Engineering a nanobody against an ECF sigma factor from Lentisphaera

The target is a probable ECF sigma factor from Lentisphaera, or possibly one domain of it. The site is mostly helical and mixes nonpolar side chains with polar and charged ones. The binder is a nanobody of 119 residues, with three variable loops, CDR1 to CDR3, on a supporting framework. All structures and outcomes here are computed predictions, not experimental measurements.

Target sequence: MSQNTRYTLLKKLQNDSSEKNWEEFVQYYSPYIFVIIRRFNVGAHDSEELLQDVLVKIWKNISKFDAQKYECRFRTWLGVMIRNTVFNFFKSKASRNSRSNVNYDDIIGKLELMTEAEVNIISEREWKNHIAKLAWEKLKASFSEQTQKVFEESIKSDISNAELATKFAISESSVRVFKMRVRKAMHKEIIRLNSELET

Starting nanobody: QVQLAETGGGLVQPGGARTLSCAASESVSKFNYLGWYRQAPGKPRELVAEINWLGVRAYGDSLKGRFTISRDNAANTVNLQMNNLAPEDTALYYCNALTSTPNRPGEYWGQGTQVTVSS

A model of the two together, with the target as the first chain:
Amino acid sequence: MSQNTRYTLLKKLQNDSSEKNWEEFVQYYSPYIFVIIRRFNVGAHDSEELLQDVLVKIWKNISKFDAQKYECRFRTWLGVMIRNTVFNFFKSKASRNSRSNVNYDDIIGKLELMTEAEVNIISEREWKNHIAKLAWEKLKASFSEQTQKVFEESIKSDISNAELATKFAISESSVRVFKMRVRKAMHKEIIRLNSELET
Amino acid sequence: QVQLAETGGGLVQPGGARTLSCAASESVSKFNYLGWYRQAPGKPRELVAEINWLGVRAYGDSLKGRFTISRDNAANTVNLQMNNLAPEDTALYYCNALTSTPNRPGEYWGQGTQVTVSS
Repeated sequence: MSQNTRYTLLKKLQNDSSEKNWEEFVQYYSPYIFVIIRRFNVGAHDSEELLQDVLVKIWKNISKFDAQKYECRFRTWLGVMIRNTVFNFFKSKASRNSRSNVNYDDIIGKLELMTEAEVNIISEREWKNHIAKLAWEKLKASFSEQTQKVFEESIKSDISNAELATKFAISESSVRVFKMRVRKAMHKEIIRLNSELET
Repeated sequence: QVQLAETGGGLVQPGGARTLSCAASESVSKFNYLGWYRQAPGKPRELVAEINWLGVRAYGDSLKGRFTISRDNAANTVNLQMNNLAPEDTALYYCNALTSTPNRPGEYWGQGTQVTVSS
């Protein structure tokens, strides 16, 4: 029982805060964290500073995360931390730069009113996009170039199989087969990634 | 490096419509997010619309229904259809692209195209 326990990326970091485990966490999570920061109306110039601030807070606090105690997923806990970090950043910036042309009060007000449920919705939506893209980048070279192009065109969601068939000069049944093969492989890879990354 | 080029700006009458287009120097299917931001004088740059890799769209407050973002992989563009334009929509409109690869998020901006809603 205990000897077959696998540690996810999150659990590895909680058990051992070595530089290697931290670098792996940053590798997979920093792109996701950056996107969440951007969702809170952060402009390009501030996003990199806020990313570093968030990473420092994760480093300091990751050992304190307990899914049972908080009754929430790590991504929800992280999303709330990010929202609070961004809120405090703009409050500090507004008080220091009262003569600035930028009005931070609207951003501060929106962040202050944002509920944990709204943070969770944002966090889960962006996680799905992040994981799907990671899975595709890993898998796409294992498919023919034509299969890759058909799938990539199909994820626009407003093109029919008939339109794809015409565009690529293949049958509708071939389009369905290509899409099904990719979707099956993607489903398995997404499950694997979620299992490894402690979502 | 990725270059983004906006077209379609100009002068528009109130109530009018306009389509902005952004051409990318690399395949738009490579980006995790493609979008449009705008900046009016004296205001921060704000989200207008974006579309993620899965095709999920997000819009700035009060813009949903009037503005529609779309991605065209064949033309290698991201487009913004703007309807029922008002003077408050006057701004410099920027194309934006995000990559979220392991280790390094990358972000790219166009130079912007001016939309002016007058009279």

Residues are numbered sequentially along each chain, not by an antibody scheme. Each round edits the current lead, the best design so far, and is judged against it.

Round 1 changes Y to I at position 33, in CDR1. In this model, the edit appears to leave the nanobody worse at binding the target. The tyrosine rests against target V35 and E126 and hydrogen-bonds to E126 and N129. Isoleucine keeps only the V35 contact, so it probably suits the nonpolar part of this patch while leaving the polar part unserved.

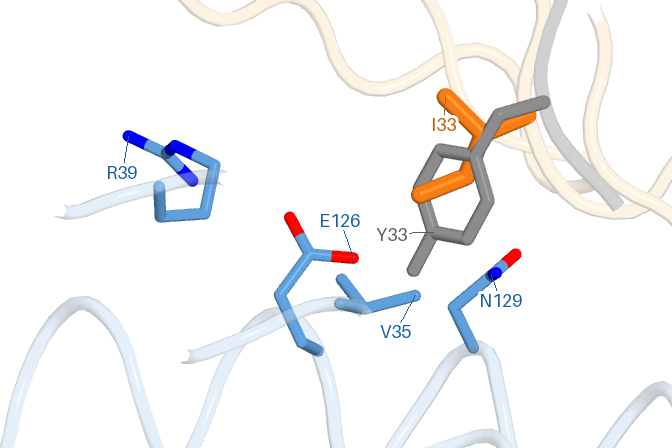
Y to I at position 33, with the old side chain in gray, the new one in orange, and target V35, R39, E126 and N129 in blue. These views use one predicted model apiece and draw its polar contacts as dashes; the text goes by what most predictions agree on, which may be fewer bonds.

Round 2 changes G to A at position 55, in CDR2. By the calculation, the edit appears to be neutral. Glycine grazes target I155, and alanine grazes I155 and K156. The added methyl group seems to fit without burying much surface, and it is not kept.

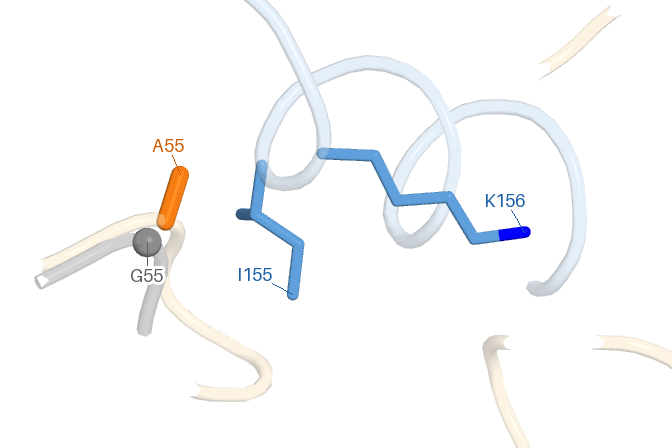
G to A at position 55, with target I155 and K156.

In round 3, introducing Y to E at position 33 is predicted to lower binding sharply. The variant cannot be placed on the target with confidence, so its contacts are unknown. Glutamate removes the ring and could bring a negative charge close to target E126, a plausible source of repulsion. The current lead keeps Y33.

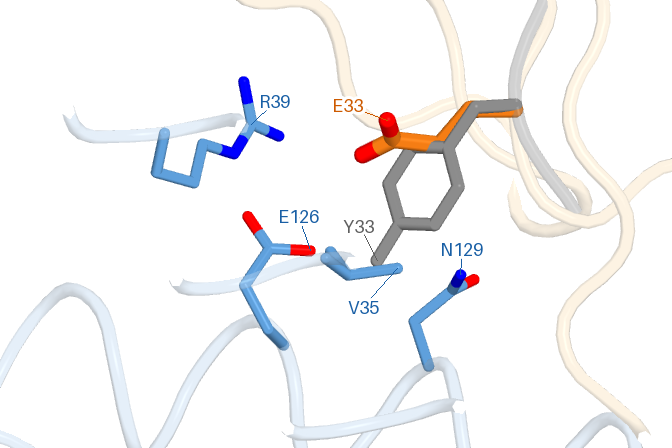
Y to E at position 33, laid onto the earlier design's pose, with target V35, R39, E126 and N129.

Round 4 changes L to T at position 98, in CDR3. With this edit, predicted binding weakens. Leucine lies against target F34, whereas the shorter, more polar threonine makes no lasting contact, which likely explains the loss. Elsewhere, binder N32 trades its backbone hydrogen bond to target N129 for another kind, and binder G42 gains a backbone bond with target N103. The edit is dropped.

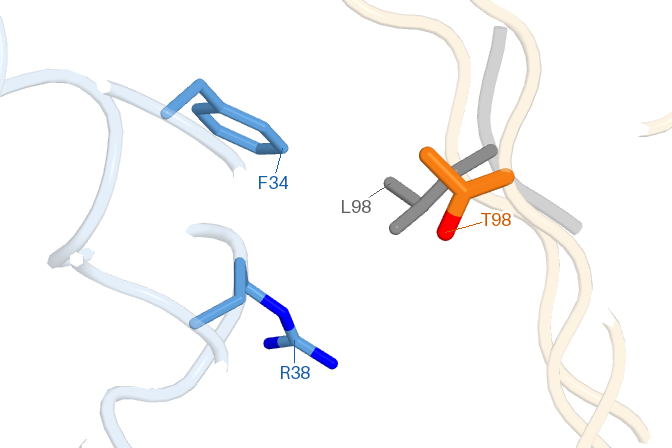
L to T at position 98, with target F34 and R38.

Round 5 changes R to L at position 57, in CDR2. The predicted effect on binding is positive. Neither residue makes a steady contact with the target, and binder S100 loses its contact with target P31, so the contacts do not explain the gain. The L57 variant becomes the current lead.

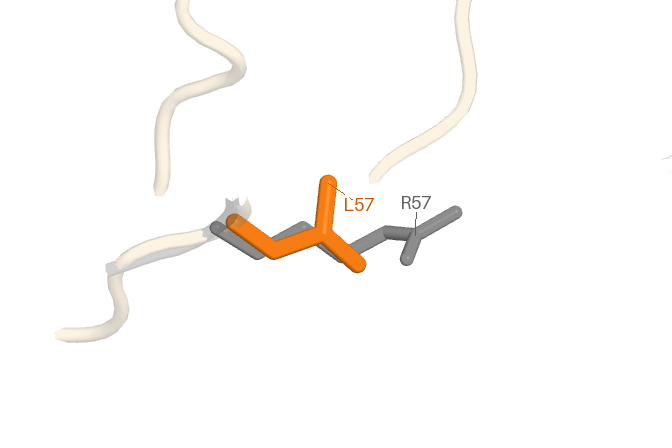
R to L at position 57, with no target residue near enough to be drawn.

Round 6 combines L to Q at position 54, in CDR2, with P to K at position 102, in CDR3. In this model, the pair appears to leave the nanobody far worse at binding. Glutamine retains leucine's backbone hydrogen bond to target N129 and its contact with A132, but no longer packs against N129. Where proline meets target Q27, Y28 and L134, lysine only brushes Q27. Binder N32 also loses its backbone bond to target N129, while binder N73 gains contact with target E153. Lost packing at either position could be responsible, and neither edit is kept.

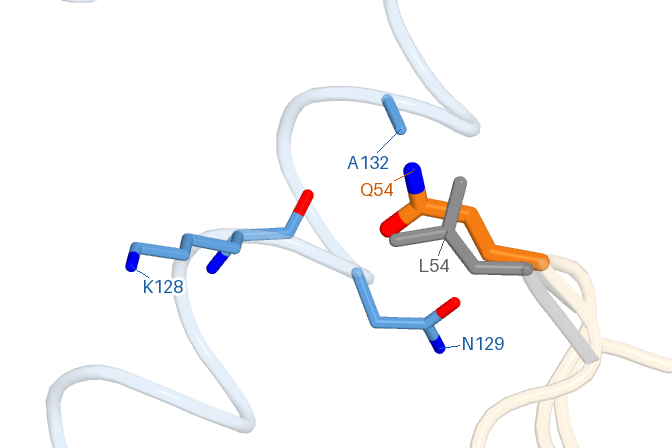
L to Q at position 54, with target K128, N129 and A132.

Round 7 changes N to D at position 32, in CDR1. By the calculation, this appears to compromise binding severely. Aspartate stays against target K133 and adds a salt bridge to it, but the backbone hydrogen bond to target N129 disappears. Binder K30 loses its backbone bond to K133, and binder Y33 and N52 lose packing against target E126 and N129, respectively. The new charge pair seems a poor trade for this network, even with an added contact between binder E107 and target A44. N32 stays.

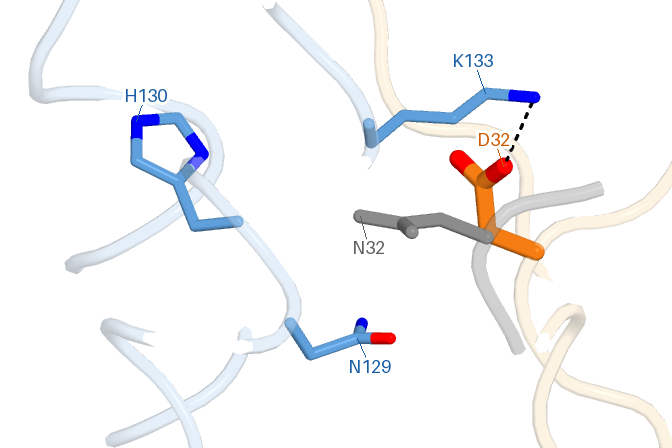
N to D at position 32, with target N129, H130 and K133.

In round 8, introducing E to D at position 107, in CDR3, is expected to raise binding. Both acids lie against target F34 and form a salt bridge with R38, so the contacts alone do not distinguish them. Aspartate is shorter by one methylene and may give up less freedom in making the same bridge. D107 joins L57 in the current lead.

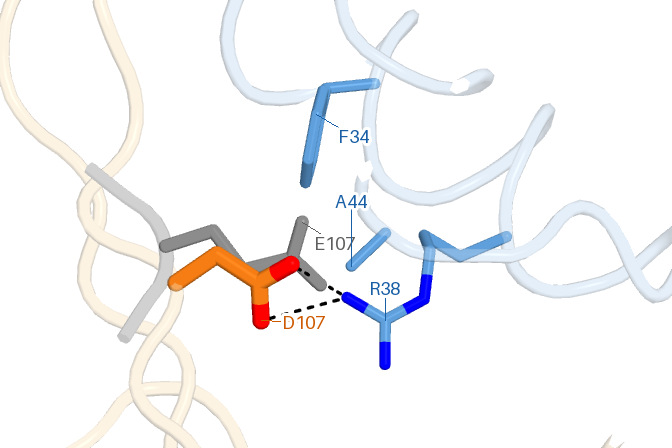
E to D at position 107, with target F34, R38 and A44.

Round 9 repeats N to D at position 32, now alongside D107. With this edit, modelled binding weakens greatly. A salt bridge to target K133 replaces asparagine's hydrogen bond to it, but binder positions 32, 53 and 54 all lose their backbone bonds to target N129. Binder Y33 also loses its packing against target E126, although binder N52 gains a hydrogen bond to N129. The repeat suggests that aspartate here unsettles the fit around N129, and it is again discarded.

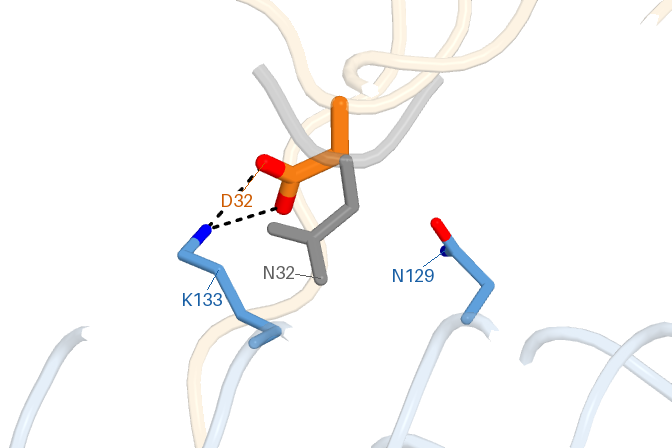
N to D at position 32, with target N129 and K133.

Round 10 changes Y to F at position 33. The computed effect on binding is strongly negative. Phenylalanine still meets target V35 and E126, but gives up packing against R39 and N129 and, lacking the hydroxyl, the hydrogen bonds to E126 and N129. Binder E50 now sits near the like charge of target E126, and binder N32 and N73 lose bonds to target N129 and E153, respectively. Taken with the isoleucine and glutamate results, this suggests that the position needs a ring and hydroxyl together. Y33 is retained.

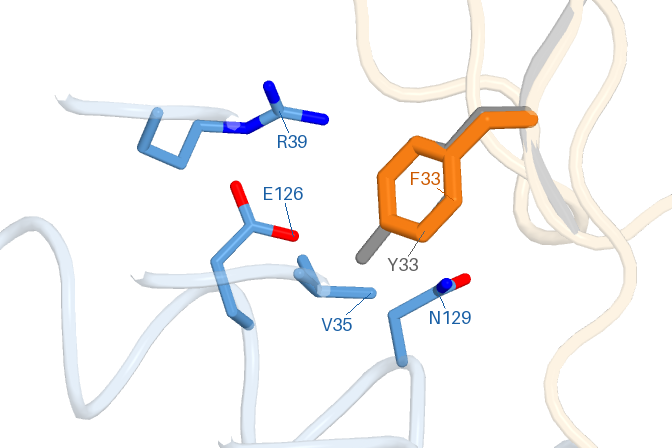
Y to F at position 33, with target V35, R39, E126 and N129.

Round 11 changes N to G at position 103 and P to I at position 105, both in CDR3. In this model, the edits appear to leave the nanobody better at binding. Asparagine only skims target V26, Q27 and S30, whereas glycine makes a backbone-to-backbone hydrogen bond with Q27. Isoleucine keeps proline's contact with target F34 and extends to P31. Binder P102 gains contact with target Y28, while binder Y37 loses its hydrogen bond to target R38. A more pliable loop may settle closer to the helix, though neither edit can be credited alone. Both enter the current lead.

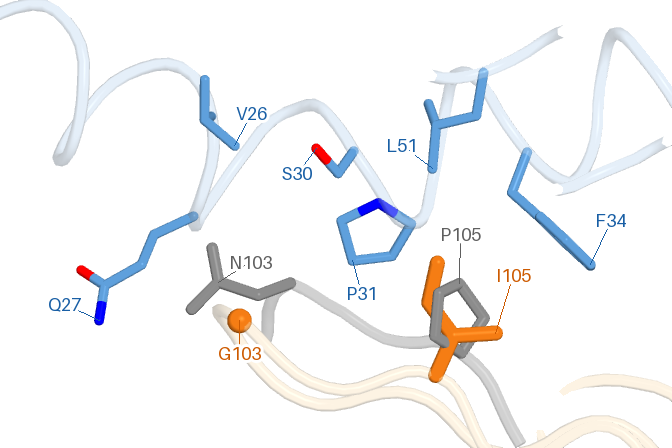
P to I at position 105 and N to G at position 103, with target residues including Q27, P31 and F34.

Round 12 changes N to D at position 52 and L to R at position 54, both in CDR2. By the calculation, the pair appears to compromise binding. Position 52 goes from packing against target N129 to hardly reaching it. Arginine still meets N129 but lacks leucine's backbone bond to it and its contact with target A132. Binder Y37 and W53 gain hydrogen bonds, yet K30 and N32 lose their backbone bonds and Y33 loses packing. Charged residues may fit this patch poorly, and the pair is dropped.

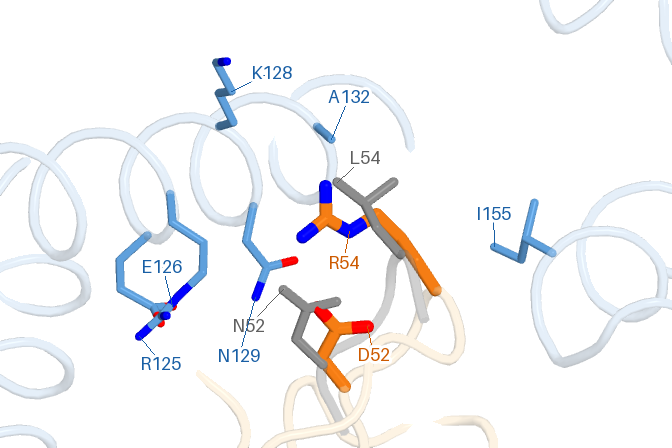
L to R at position 54 and N to D at position 52, with target residues including E126, K128, N129 and A132.

In round 13, introducing S to Y at position 27, in CDR1, and T to V at position 101, in CDR3, is predicted to leave binding intact. Serine grazes target K156, while tyrosine finds no stable partner. Threonine brushes target Q27 and P31, and valine only P31. Both positions seem peripheral. Binder N32 gains a hydrogen bond to target K133, but the current lead is unchanged.

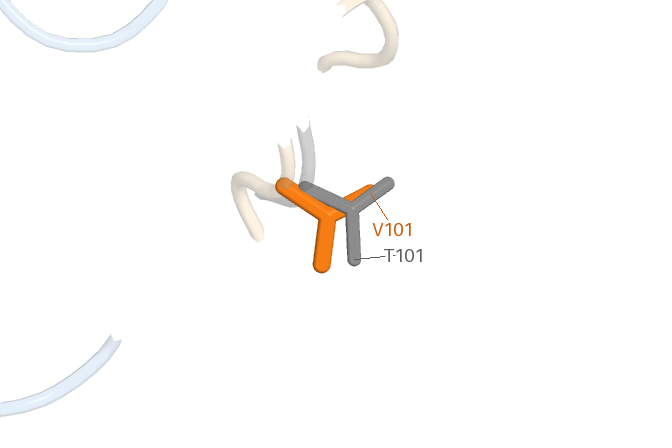
T to V at position 101, with no target residue close enough to show.

Round 14 pairs N to R at position 32 with D to Y at position 107. With these edits, predicted binding weakens drastically. No reliable pose emerges, so the new contacts cannot be read. Arginine could be repelled by target K133, and tyrosine cannot reproduce aspartate's salt bridge with target R38. Either or both may matter, and neither is kept.

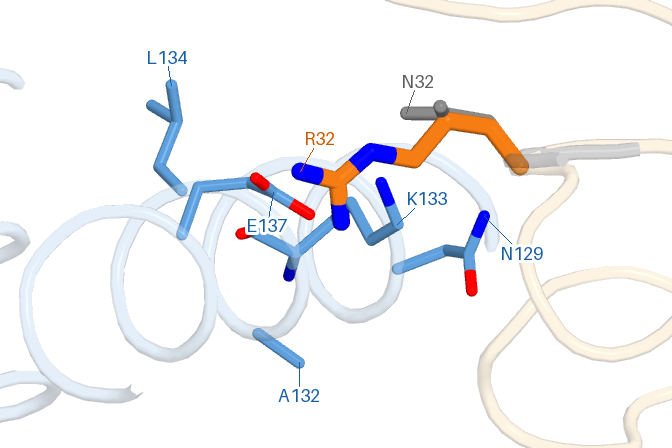
N to R at position 32, laid onto the earlier design's pose, with target residues including N129, K133 and E137.

Round 15 changes N to I at position 96, in CDR3. The modelled effect on binding is neutral. Asparagine hydrogen-bonds to target R38, which isoleucine scarcely reaches, and binder P44 loses contact with target I107. The bond seems dispensable, perhaps because binder D107 already pairs with R38. The current lead keeps N96.

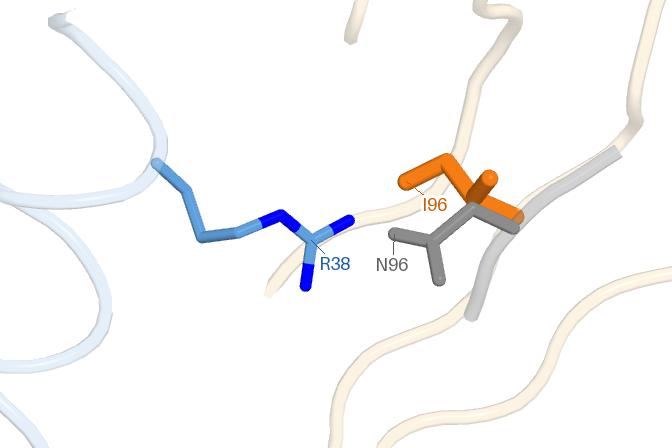
N to I at position 96, with target R38.

Round 16 changes L to F at position 98 and G to A at position 103. In this model, the edits appear to leave the nanobody worse at binding. Phenylalanine keeps leucine's contacts with target F34 and V35 and adds R38, but alanine loses glycine's backbone bond with target Q27. Binder Y37, W53 and S100 gain hydrogen bonds, while K30, N32 and W53 lose their backbone bonds to the target. Extra bulk at either position may shift how the nanobody sits, and the pair is set aside.

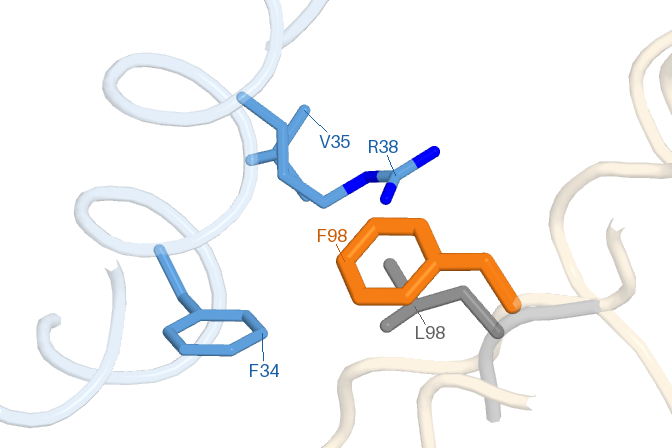
L to F at position 98, with target F34, V35 and R38.

Round 17 changes D to F at position 107. By the calculation, this appears to compromise binding severely. The ring lies against target F34, R38 and A44, but the salt bridge with R38 is gone. Binder N32, W53 and L54 also lose their backbone bonds to target N129, though binder T101 gains contact with target K133. Broader packing apparently cannot replace the charge that aspartate and glutamate share. D107 stays.

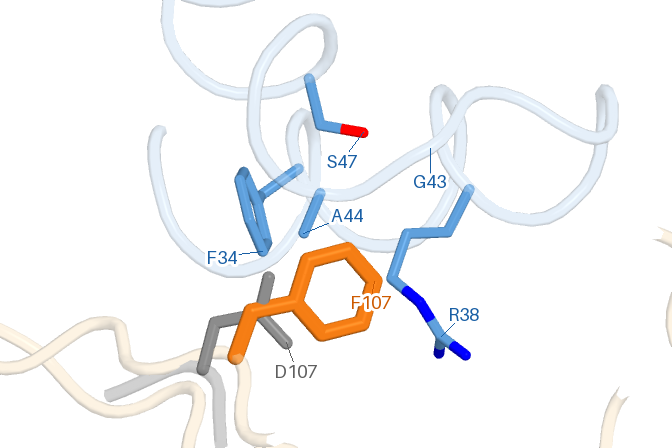
D to F at position 107, with target residues including F34, R38 and A44.

In round 18, introducing A to L at position 58, in CDR2, and P to K at position 102 is predicted to raise binding. Alanine only just reaches target R125, whereas leucine rests against R39 and R125, plausibly along their nonpolar stems. Lysine keeps proline's contacts with target Q27 and Y28 but gives up L134. Binder N32 gains a hydrogen bond to target K133, and binder Y37 gains packing against target R38. Neither edit is tested alone, but K102, part of the losing pair in round 6, is at least tolerated in this setting. Both are kept.

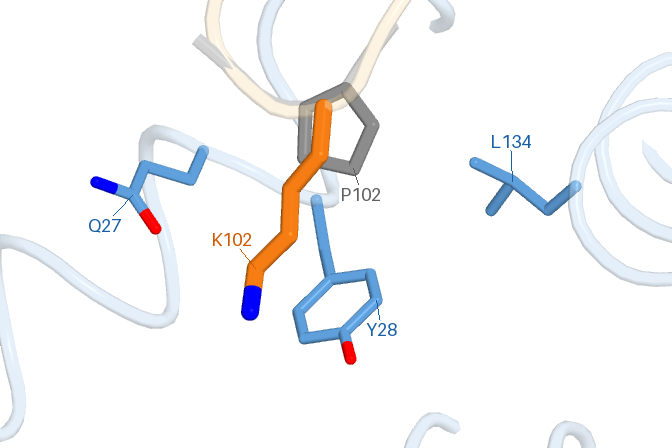
P to K at position 102, with target Q27, Y28 and L134.

This design is the best overall and is predicted to bind far better than the starting nanobody. Its new residues are L57, L58, K102, G103, I105 and D107.

Final nanobody: QVQLAETGGGLVQPGGARTLSCAASESVSKFNYLGWYRQAPGKPRELVAEINWLGVLLYGDSLKGRFTISRDNAANTVNLQMNNLAPEDTALYYCNALTSTKGRIGDYWGQGTQVTVSS

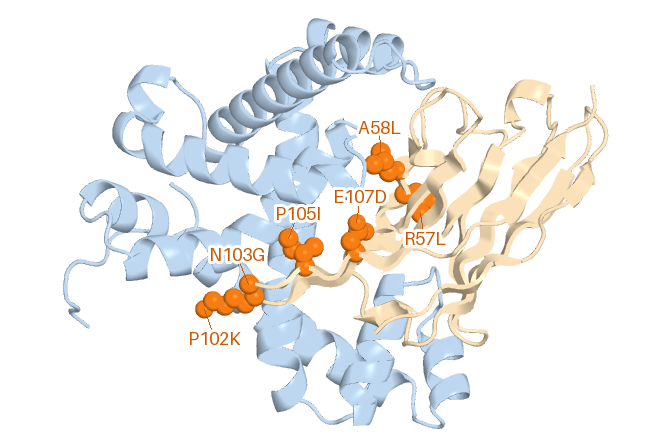
The whole final complex, with the target in pale blue, the binder in pale orange, and side chains that differ from the start as orange spheres.

The predictions favor a binder that preserves the polar network around target E126, N129 and K133. That means tyrosine at binder position 33, neutral asparagine at 32, and backbone hydrogen bonds from positions 32, 53 and 54 to target N129, with binder W53 lying against target W136 and its neighbors. Around target P31, F34 and R38, they favor an acid at binder position 107, preferably aspartate, along with leucine at 98 and the combination of glycine at 103 and isoleucine at 105. Leucine at 58 is favored together with lysine at 102, and leucine over arginine at 57 for reasons the contacts leave open.

The predictions argue against removing the hydroxyl or ring at binder position 33, putting aspartate at 32, replacing the acid at 107 with an aromatic, or making 98 small and polar. Polar or charged replacements at 52 and 54 are also suspect, though tried only in pairs, while the edits at 27, 55, 96 and 101 matter little. On this target, a new salt bridge or a larger side chain is generally not expected to pay when it comes at the cost of the backbone bonds to N129.